# Side-chain edits in a minibinder against a Bacillales DNA methyltransferase

The target is the methylated-DNA--protein-cysteine methyltransferase of Bacillales, or possibly one domain of it: MEKKMIYYSQLNHPYMKLIIAASDRGLVFVGTDHATLQEMMGECHKQFPQCEIYEDGQFKDPYISQFIEYLDGRRKEFTLPFDIQGTPFQREVWKVLCDIPYGKTMTYSEVAERIKKPKAVRAVGGAVGKNPLSIIIPCHRVIGKDGSLTGYSGGLDVKKKLLELEGIPY

The starting binder has 64 residues: SAEETREKIAKARRAMHRTVRILKRQGIPPALTKRVENKYKRAIGKLRKQWGRELDEDARRRRQ

The two are predicted to dock like this:
Amino acid sequence: MEKKMIYYSQLNHPYMKLIIAASDRGLVFVGTDHATLQEMMGECHKQFPQCEIYEDGQFKDPYISQFIEYLDGRRKEFTLPFDIQGTPFQREVWKVLCDIPYGKTMTYSEVAERIKKPKAVRAVGGAVGKNPLSIIIPCHRVIGKDGSLTGYSGGLDVKKKLLELEGIPY
Amino acid sequence: SAEETREKIAKARRAMHRTVRILKRQGIPPALTKRVENKYKRAIGKLRKQWGRELDEDARRRRQ
């Protein structure tokens, strides 16, 4: 039985640095300015304990290219597949996040309502914070009820940059 | 199809890694092993561009 292969590359875009990893089935990890290779490798091994991780300098298409277009402001929707693990609850939350359009926001309470669990707002926040695919699962588009930016696992500075890129006032 | 192209990419990547391991075990000079690896990478690169176009085309079709 062959081991799972994961390929990664680093994008040093003027707007933001990214670490992007994918298997043959899709994206496994997307980290922003503060992400590290150690963090990426840790997440890959957590999801796929016996995976082999390769740096791939030719990892441009289609993964890096779409993120460049997004950071340039030329792409508003991604077409890349995912290959991530999650509890059923996390997957429900992340699916709702993917429905939040570019340039729009949703509150944590609204996400809870959309998954038909309106009393689970705190748990929704936890699931939002455990998103392994920054940007493409748009957890930066989830805000507090009063409009506050509350938390963001990639750092509030990164959340602000992403909201500014998308033209979202805060 | 985008799924067929994805499978071709996965298969080519596995073949590349297997072949490179064999050449290294046989003591093939690094320069020659690199040439073999680069040939695979060029073929994979073409397939990845094709796959990207197919993914975007499929998404565009769903929006219509």

The site is largely acidic. The binder's first helix lies against target Glu2, Asp24 and the strand residues Met5, Tyr7 and Tyr54. Its second helix runs from the target loop holding Asp56, Gln58 and Asp61, across Pro62, Tyr63 and Pro81, to a polar patch of Gln66, Arg75, Glu77 and Thr79.

Each design is made from the current lead, the best design so far, and compared with it. All structures and effects on binding are computed, and none has been tested by experiment.

## The acidic loops and their surroundings

The first design changes binder Arg48 to Asn, and predicted binding is stronger. This second-helix position gives up a salt bridge with target Asp56 but still rests on Asp61 and hydrogen bonds to the backbone of Gln58 and Asp61. A compact amide may serve that backbone at less cost than a long, flexible arginine. This design becomes the current lead.

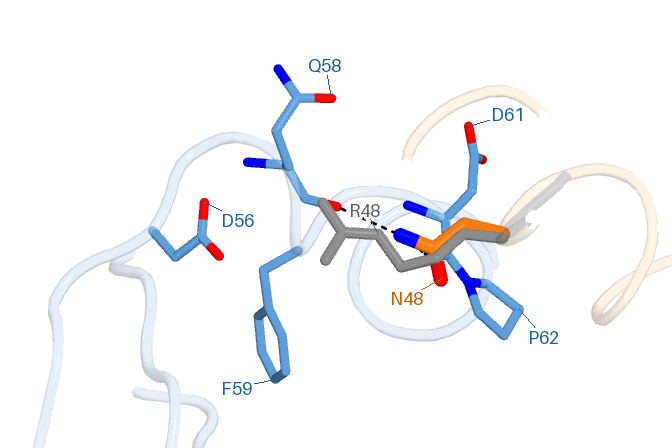
Binder Arg48 to Asn near target Asp56, Gln58 and Asp61, with the old side chain gray, the new one orange and target residues blue. In every panel, a dashed line is a polar contact in that particular model; some don't hold up in repeat predictions, and the text doesn't count them.

Changing binder Arg6 to Lys, Asp56 to Pro and Arg63 to Leu is predicted to be strongly deleterious. The binder can no longer be placed reliably. Proline and leucine cannot keep the salt bridges to target Arg75 and Glu77, and proline may also distort the helix, but the edits cannot be separated.

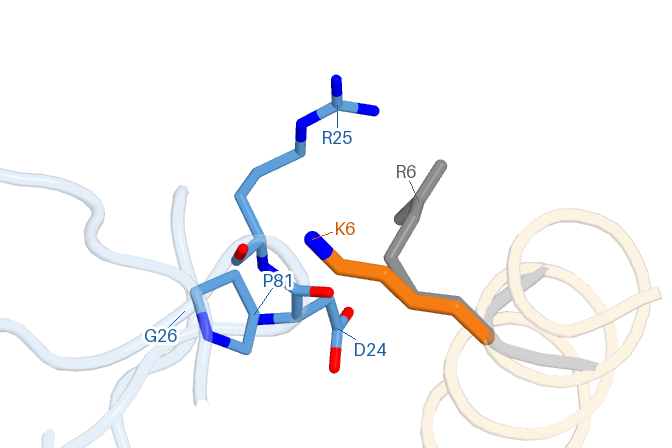
Binder Arg6 to Lys, overlaid on the earlier pose, near target Asp24 and Arg25.

Binder Ala59 to Thr is computed to be unfavorable. Both side chains sit against target Thr79, so the contacts offer no explanation. The branched threonine may fit the space, or the helix, less well.

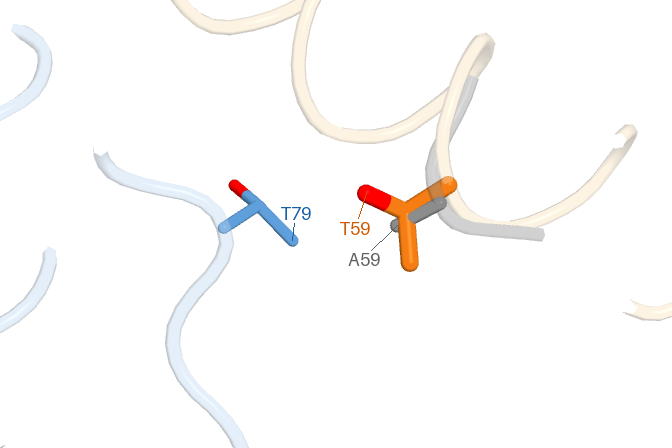
Binder Ala59 to Thr beside target Thr79.

With binder Arg6 to Val and Asn48 to Ser, predicted binding is weaker. Valine only grazes target Asp24, whose backbone the arginine bonded to, and serine loses the backbone hydrogen bonds to target Gln58 and Asp61. Either loss could outweigh a new salt bridge between binder Arg14 and target Asp24.

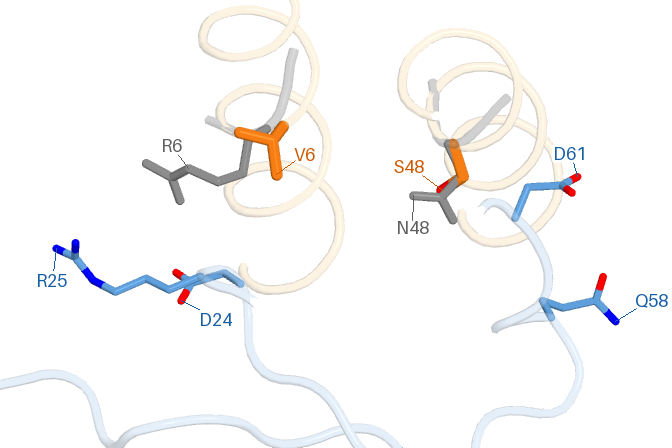
Binder Asn48 to Ser and Arg6 to Val, with target Asp24, Arg25, Gln58 and Asp61.

Pairing binder Arg6 to Met with Lys41 to His is predicted to be neutral. Methionine also loses the hydrogen bond to target Asp24, which again pairs with binder Arg14, while histidine keeps the contact with target Gln58. Arg6 thus appears replaceable, which casts suspicion on the serine in the previous design.

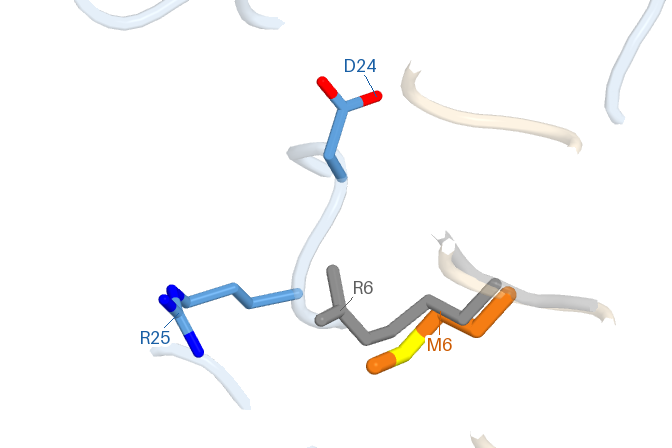
Binder Arg6 to Met near target Asp24 and Arg25.

Binder Arg13 to Tyr, Arg42 to Glu and Asn48 to Met together make predicted binding far weaker. Tyrosine trades a salt bridge with target Asp56 for a hydrogen bond and packing, while methionine leaves the loop backbone for target Tyr63. Elsewhere, binder Asp56 loses its hydrogen bond to target Gln66. Position 42 has no steady partner, but removing positive charge near an acidic surface may be costly.

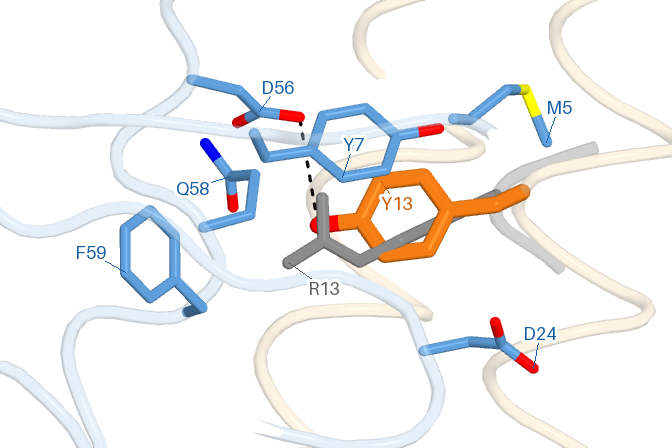
Binder Arg13 to Tyr near target Tyr7 and Asp56.

Combining binder Asn48 to Met with Arg63 to Lys is computed to be favorable. Methionine exchanges backbone hydrogen bonds for packing against target Asp61 and Tyr63, whose ring suits a flexible nonpolar chain. Lysine preserves the salt bridge with target Glu77, and binder Arg6 gains one with target Asp24. Neither edit is isolated, but methionine alone seems unlikely to explain the previous setback. Both edits enter the current lead.

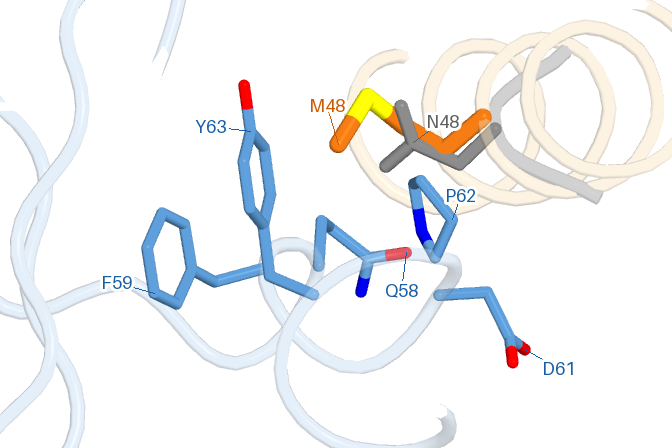
Binder Asn48 to Met near target Asp61, Pro62 and Tyr63.

## The proline patch and its flanks

Binder Trp51 to Ser is predicted to be highly deleterious. The indole spans target Pro62, Tyr63 and Pro81, and without it no dependable binding arrangement emerges. Proline and tyrosine rings pack well against a broad aromatic face, which a small polar serine presumably cannot replace.

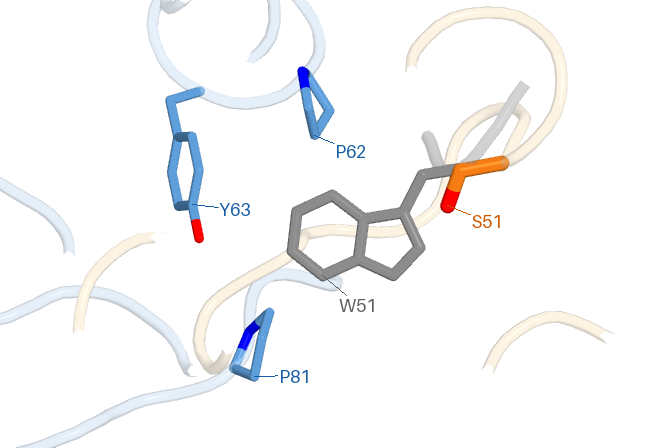
Binder Trp51 to Ser, overlaid on the earlier pose, with target Pro62, Tyr63 and Pro81.

After binder Lys49 to Phe and Gly52 to Ile, predicted binding is weaker. Phenylalanine extends the contact with target Asp61 to Lys60 and Pro62, and isoleucine covers Pro62 and Pro81. The binder shifts, however. Although its Lys41 gains a salt bridge with target Asp56, its Trp51, Ala10 and His17 lose target Pro62, Asp24 and Met5, respectively. The added bulk seems to displace existing packing.

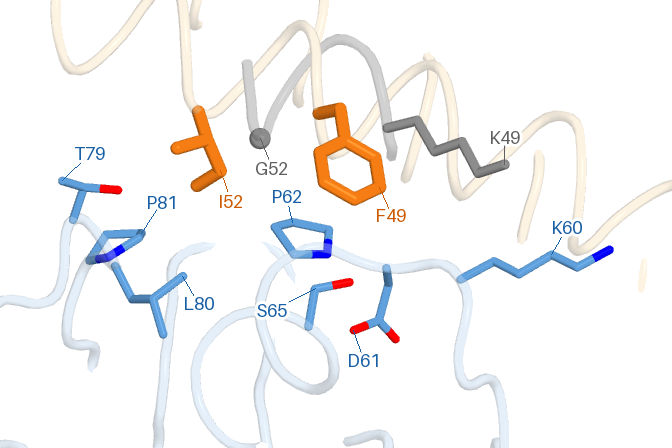
Binder Lys49 to Phe and Gly52 to Ile, with target Lys60, Asp61, Pro62 and Pro81.

Binder Lys41 to Leu is predicted to be neutral. Leucine lies against target Gln58 as lysine does, and binder Met48 picks up target Phe59 without evident benefit. A charge at position 41 appears unnecessary.

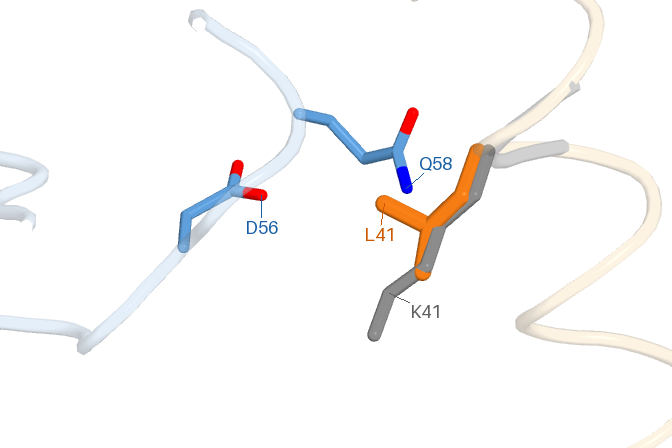
Binder Lys41 to Leu near target Asp56 and Gln58.

Changing binder Asp56 to His and Ala59 to Asn is computed to be very unfavorable, and leaves the binder's placement uncertain. The aspartate hydrogen bonds to target Gln66 and Thr79 and pairs with Arg75. Histidine lacks its negative charge, and asparagine may crowd target Thr79, so either could be responsible.

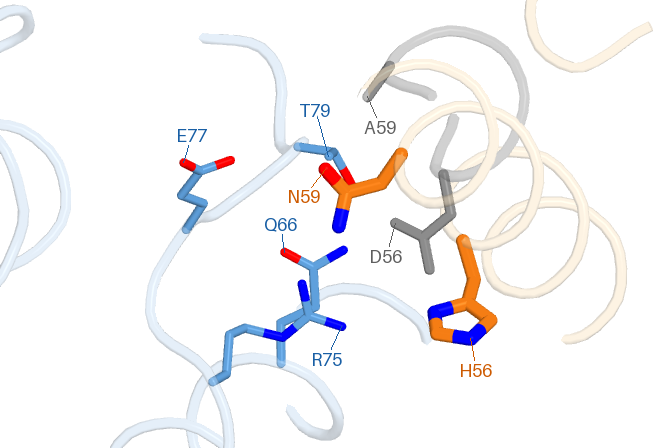
Binder Asp56 to His and Ala59 to Asn, with target Gln66, Arg75 and Thr79.

With binder Lys41 to Leu and Leu55 to Thr, predicted binding is much weaker. No convincing complex is modeled. Since the first edit is neutral alone, the loss points to Leu55, which rests on target Pro81. The shorter, more polar threonine probably covers that ring poorly.

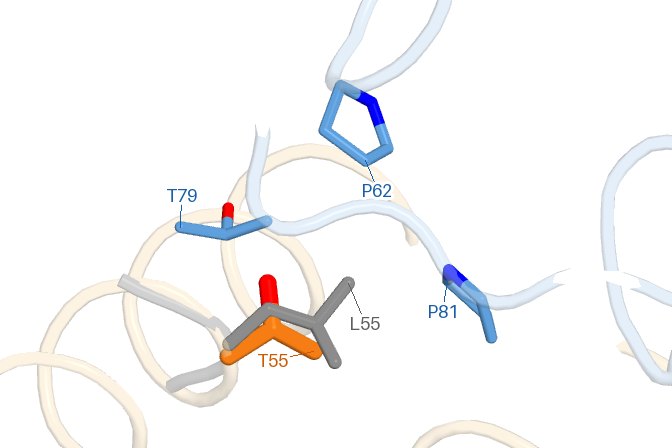
Binder Leu55 to Thr near target Pro62, Thr79 and Pro81.

## The polar ends of the site

On the first helix, binder Ala10 to Tyr leaves predicted binding essentially unchanged. Tyrosine keeps the contact with target Asp24, hydrogen bonds to Glu2 and reaches Met5. Binder His17 loses its own contact with that methionine, so gains and losses may cancel.

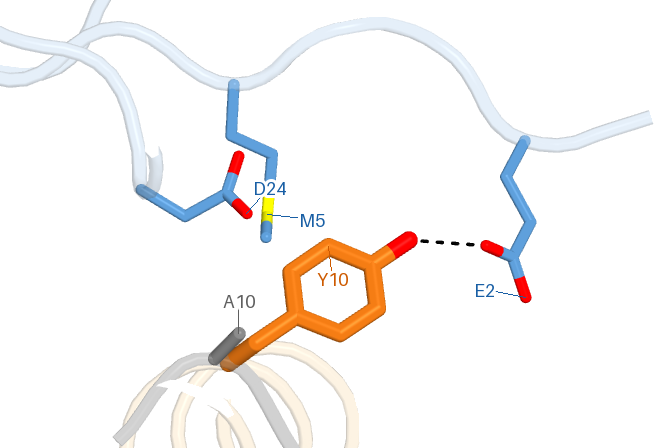
Binder Ala10 to Tyr among target Glu2, Met5 and Asp24.

Binder Pro29 to Ser, Lys41 to Gln and Asp56 to Glu are together predicted to be beneficial. Position 29, in the binder's loop, has no lasting target contact, and glutamine stays against target Gln58. Glutamate keeps the bonds to target Gln66 and Arg75, while packing replaces the hydrogen bond to Thr79. Its longer reach may suit this patch, though no single edit can be credited. All three pass into the current lead.

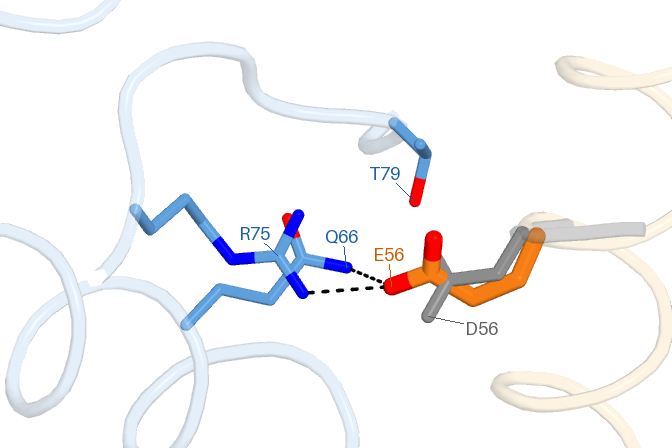
Binder Asp56 to Glu with target Gln66, Arg75 and Thr79.

The combination of binder Gln41 to Ser, Leu55 to His and Lys63 to Arg is computed to be strongly unfavorable. Serine retains target Gln58, and histidine retains Pro81 while adding a hydrogen bond to the Thr79 backbone. However, the salt bridges to target Arg75 and Glu77 disappear, as does binder Lys49's contact with target Asp61. Because Arg63 reaches target Glu77 in earlier designs, the polar histidine may be what unsettles this end of the helix.

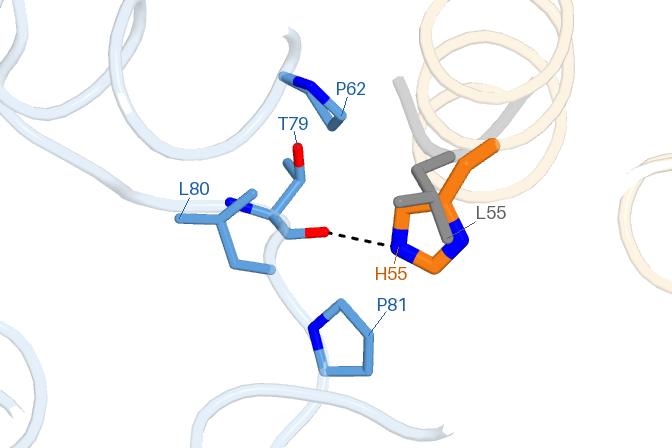
Binder Leu55 to His near target Thr79 and Pro81.

Binder Gln41 to Arg, Glu56 to Asp and Lys63 to His give weaker predicted binding. Arginine adds a salt bridge with target Asp56, and the binder's restored aspartate resumes its earlier bonds. Histidine merely brushes target Glu77, where lysine forms a salt bridge. That loss and the shorter acid are both plausible causes.

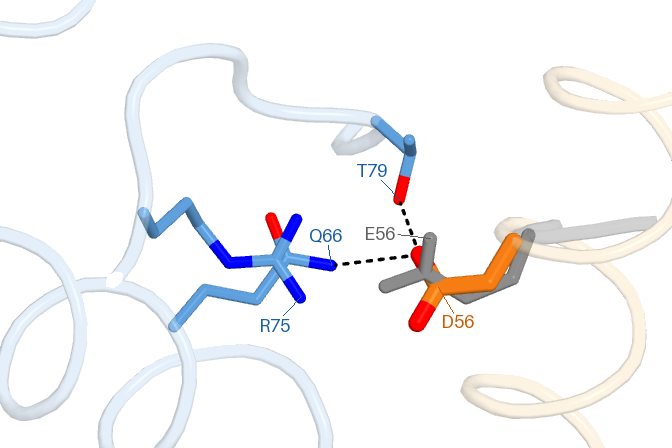
Binder Glu56 to Asp with target Gln66, Arg75 and Thr79.

Changing binder Arg6 to Pro, Glu56 to Gln and Ala59 to Thr is predicted to be severely deleterious. The complex is too uncertain for its contacts to be read. Proline may disturb the first helix, glutamine lacks the charge to pair with target Arg75, and the threonine is already unfavorable alone in an earlier design.

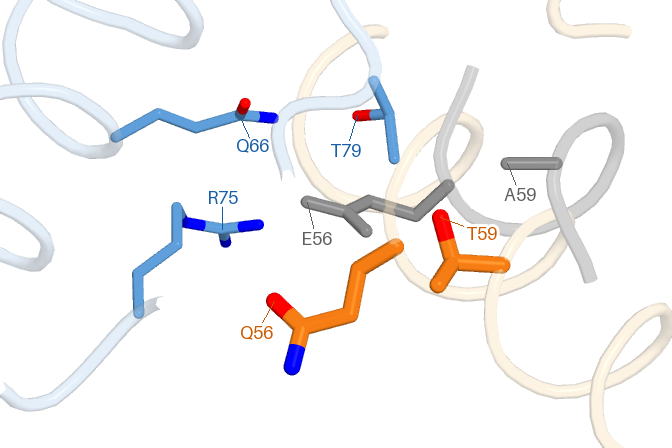
Binder Glu56 to Gln and Ala59 to Thr, with target Gln66, Arg75 and Thr79.

Binder Lys46 to Arg is predicted to be neutral. Neither residue engages the target consistently, and the charge is conserved. The current lead stays as it is.

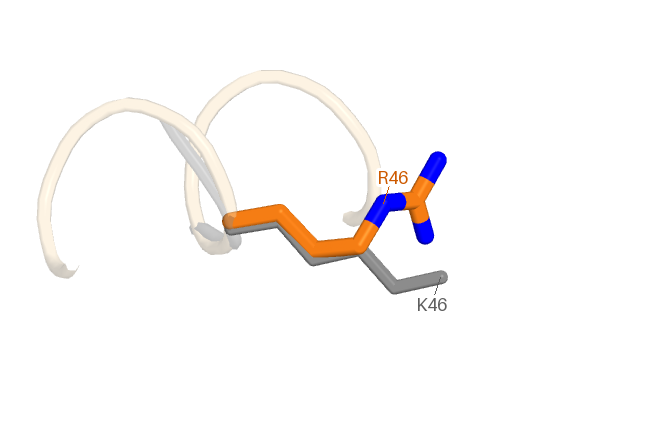
Binder Lys46 to Arg, with no target residue close enough to be drawn.

## The interface as a whole

The best design carries Pro29 to Ser, Lys41 to Gln, Arg48 to Met, Asp56 to Glu and Arg63 to Lys. Its predicted binding is far stronger than that of the starting binder, and its interface is modeled with confidence.

Its sequence is: SAEETREKIAKARRAMHRTVRILKRQGISPALTKRVENKYQRAIGKLMKQWGRELEEDARRRKQ

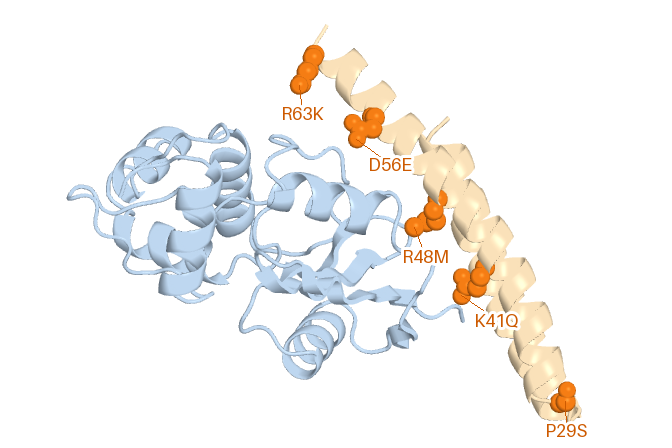
The final complex, with the target pale blue, the binder pale orange and side chains that differ from the start as orange spheres.

The predictions favor a nonpolar center on the binder's second helix: a large aromatic at 51 over target Pro62, Tyr63 and Pro81, and leucine at 55 against Pro81. At binder position 48 they favor an uncharged side chain long enough to bond to the loop backbone, as asparagine does, or to reach target Tyr63, as methionine does.

Around this center, the preferred designs place an acid at 56 facing target Arg75 and Gln66, a small alanine at 59 against target Thr79, and a positive charge at 63 for target Glu77. On the first helix, they keep Arg13 and Arg14 opposite target Asp56 and Glu2, and His17 on the strands, although none of these is edited alone. Binder positions 6, 10, 41 and 46 tolerate at least some substitution.

The predictions disfavor small or polar replacements at binder positions 51 and 55, added bulk at 59 or at 49 and 52 together, and combinations that put proline in a helix or remove the acid at 56. An added contact offers little predicted benefit when it displaces one the binder already makes.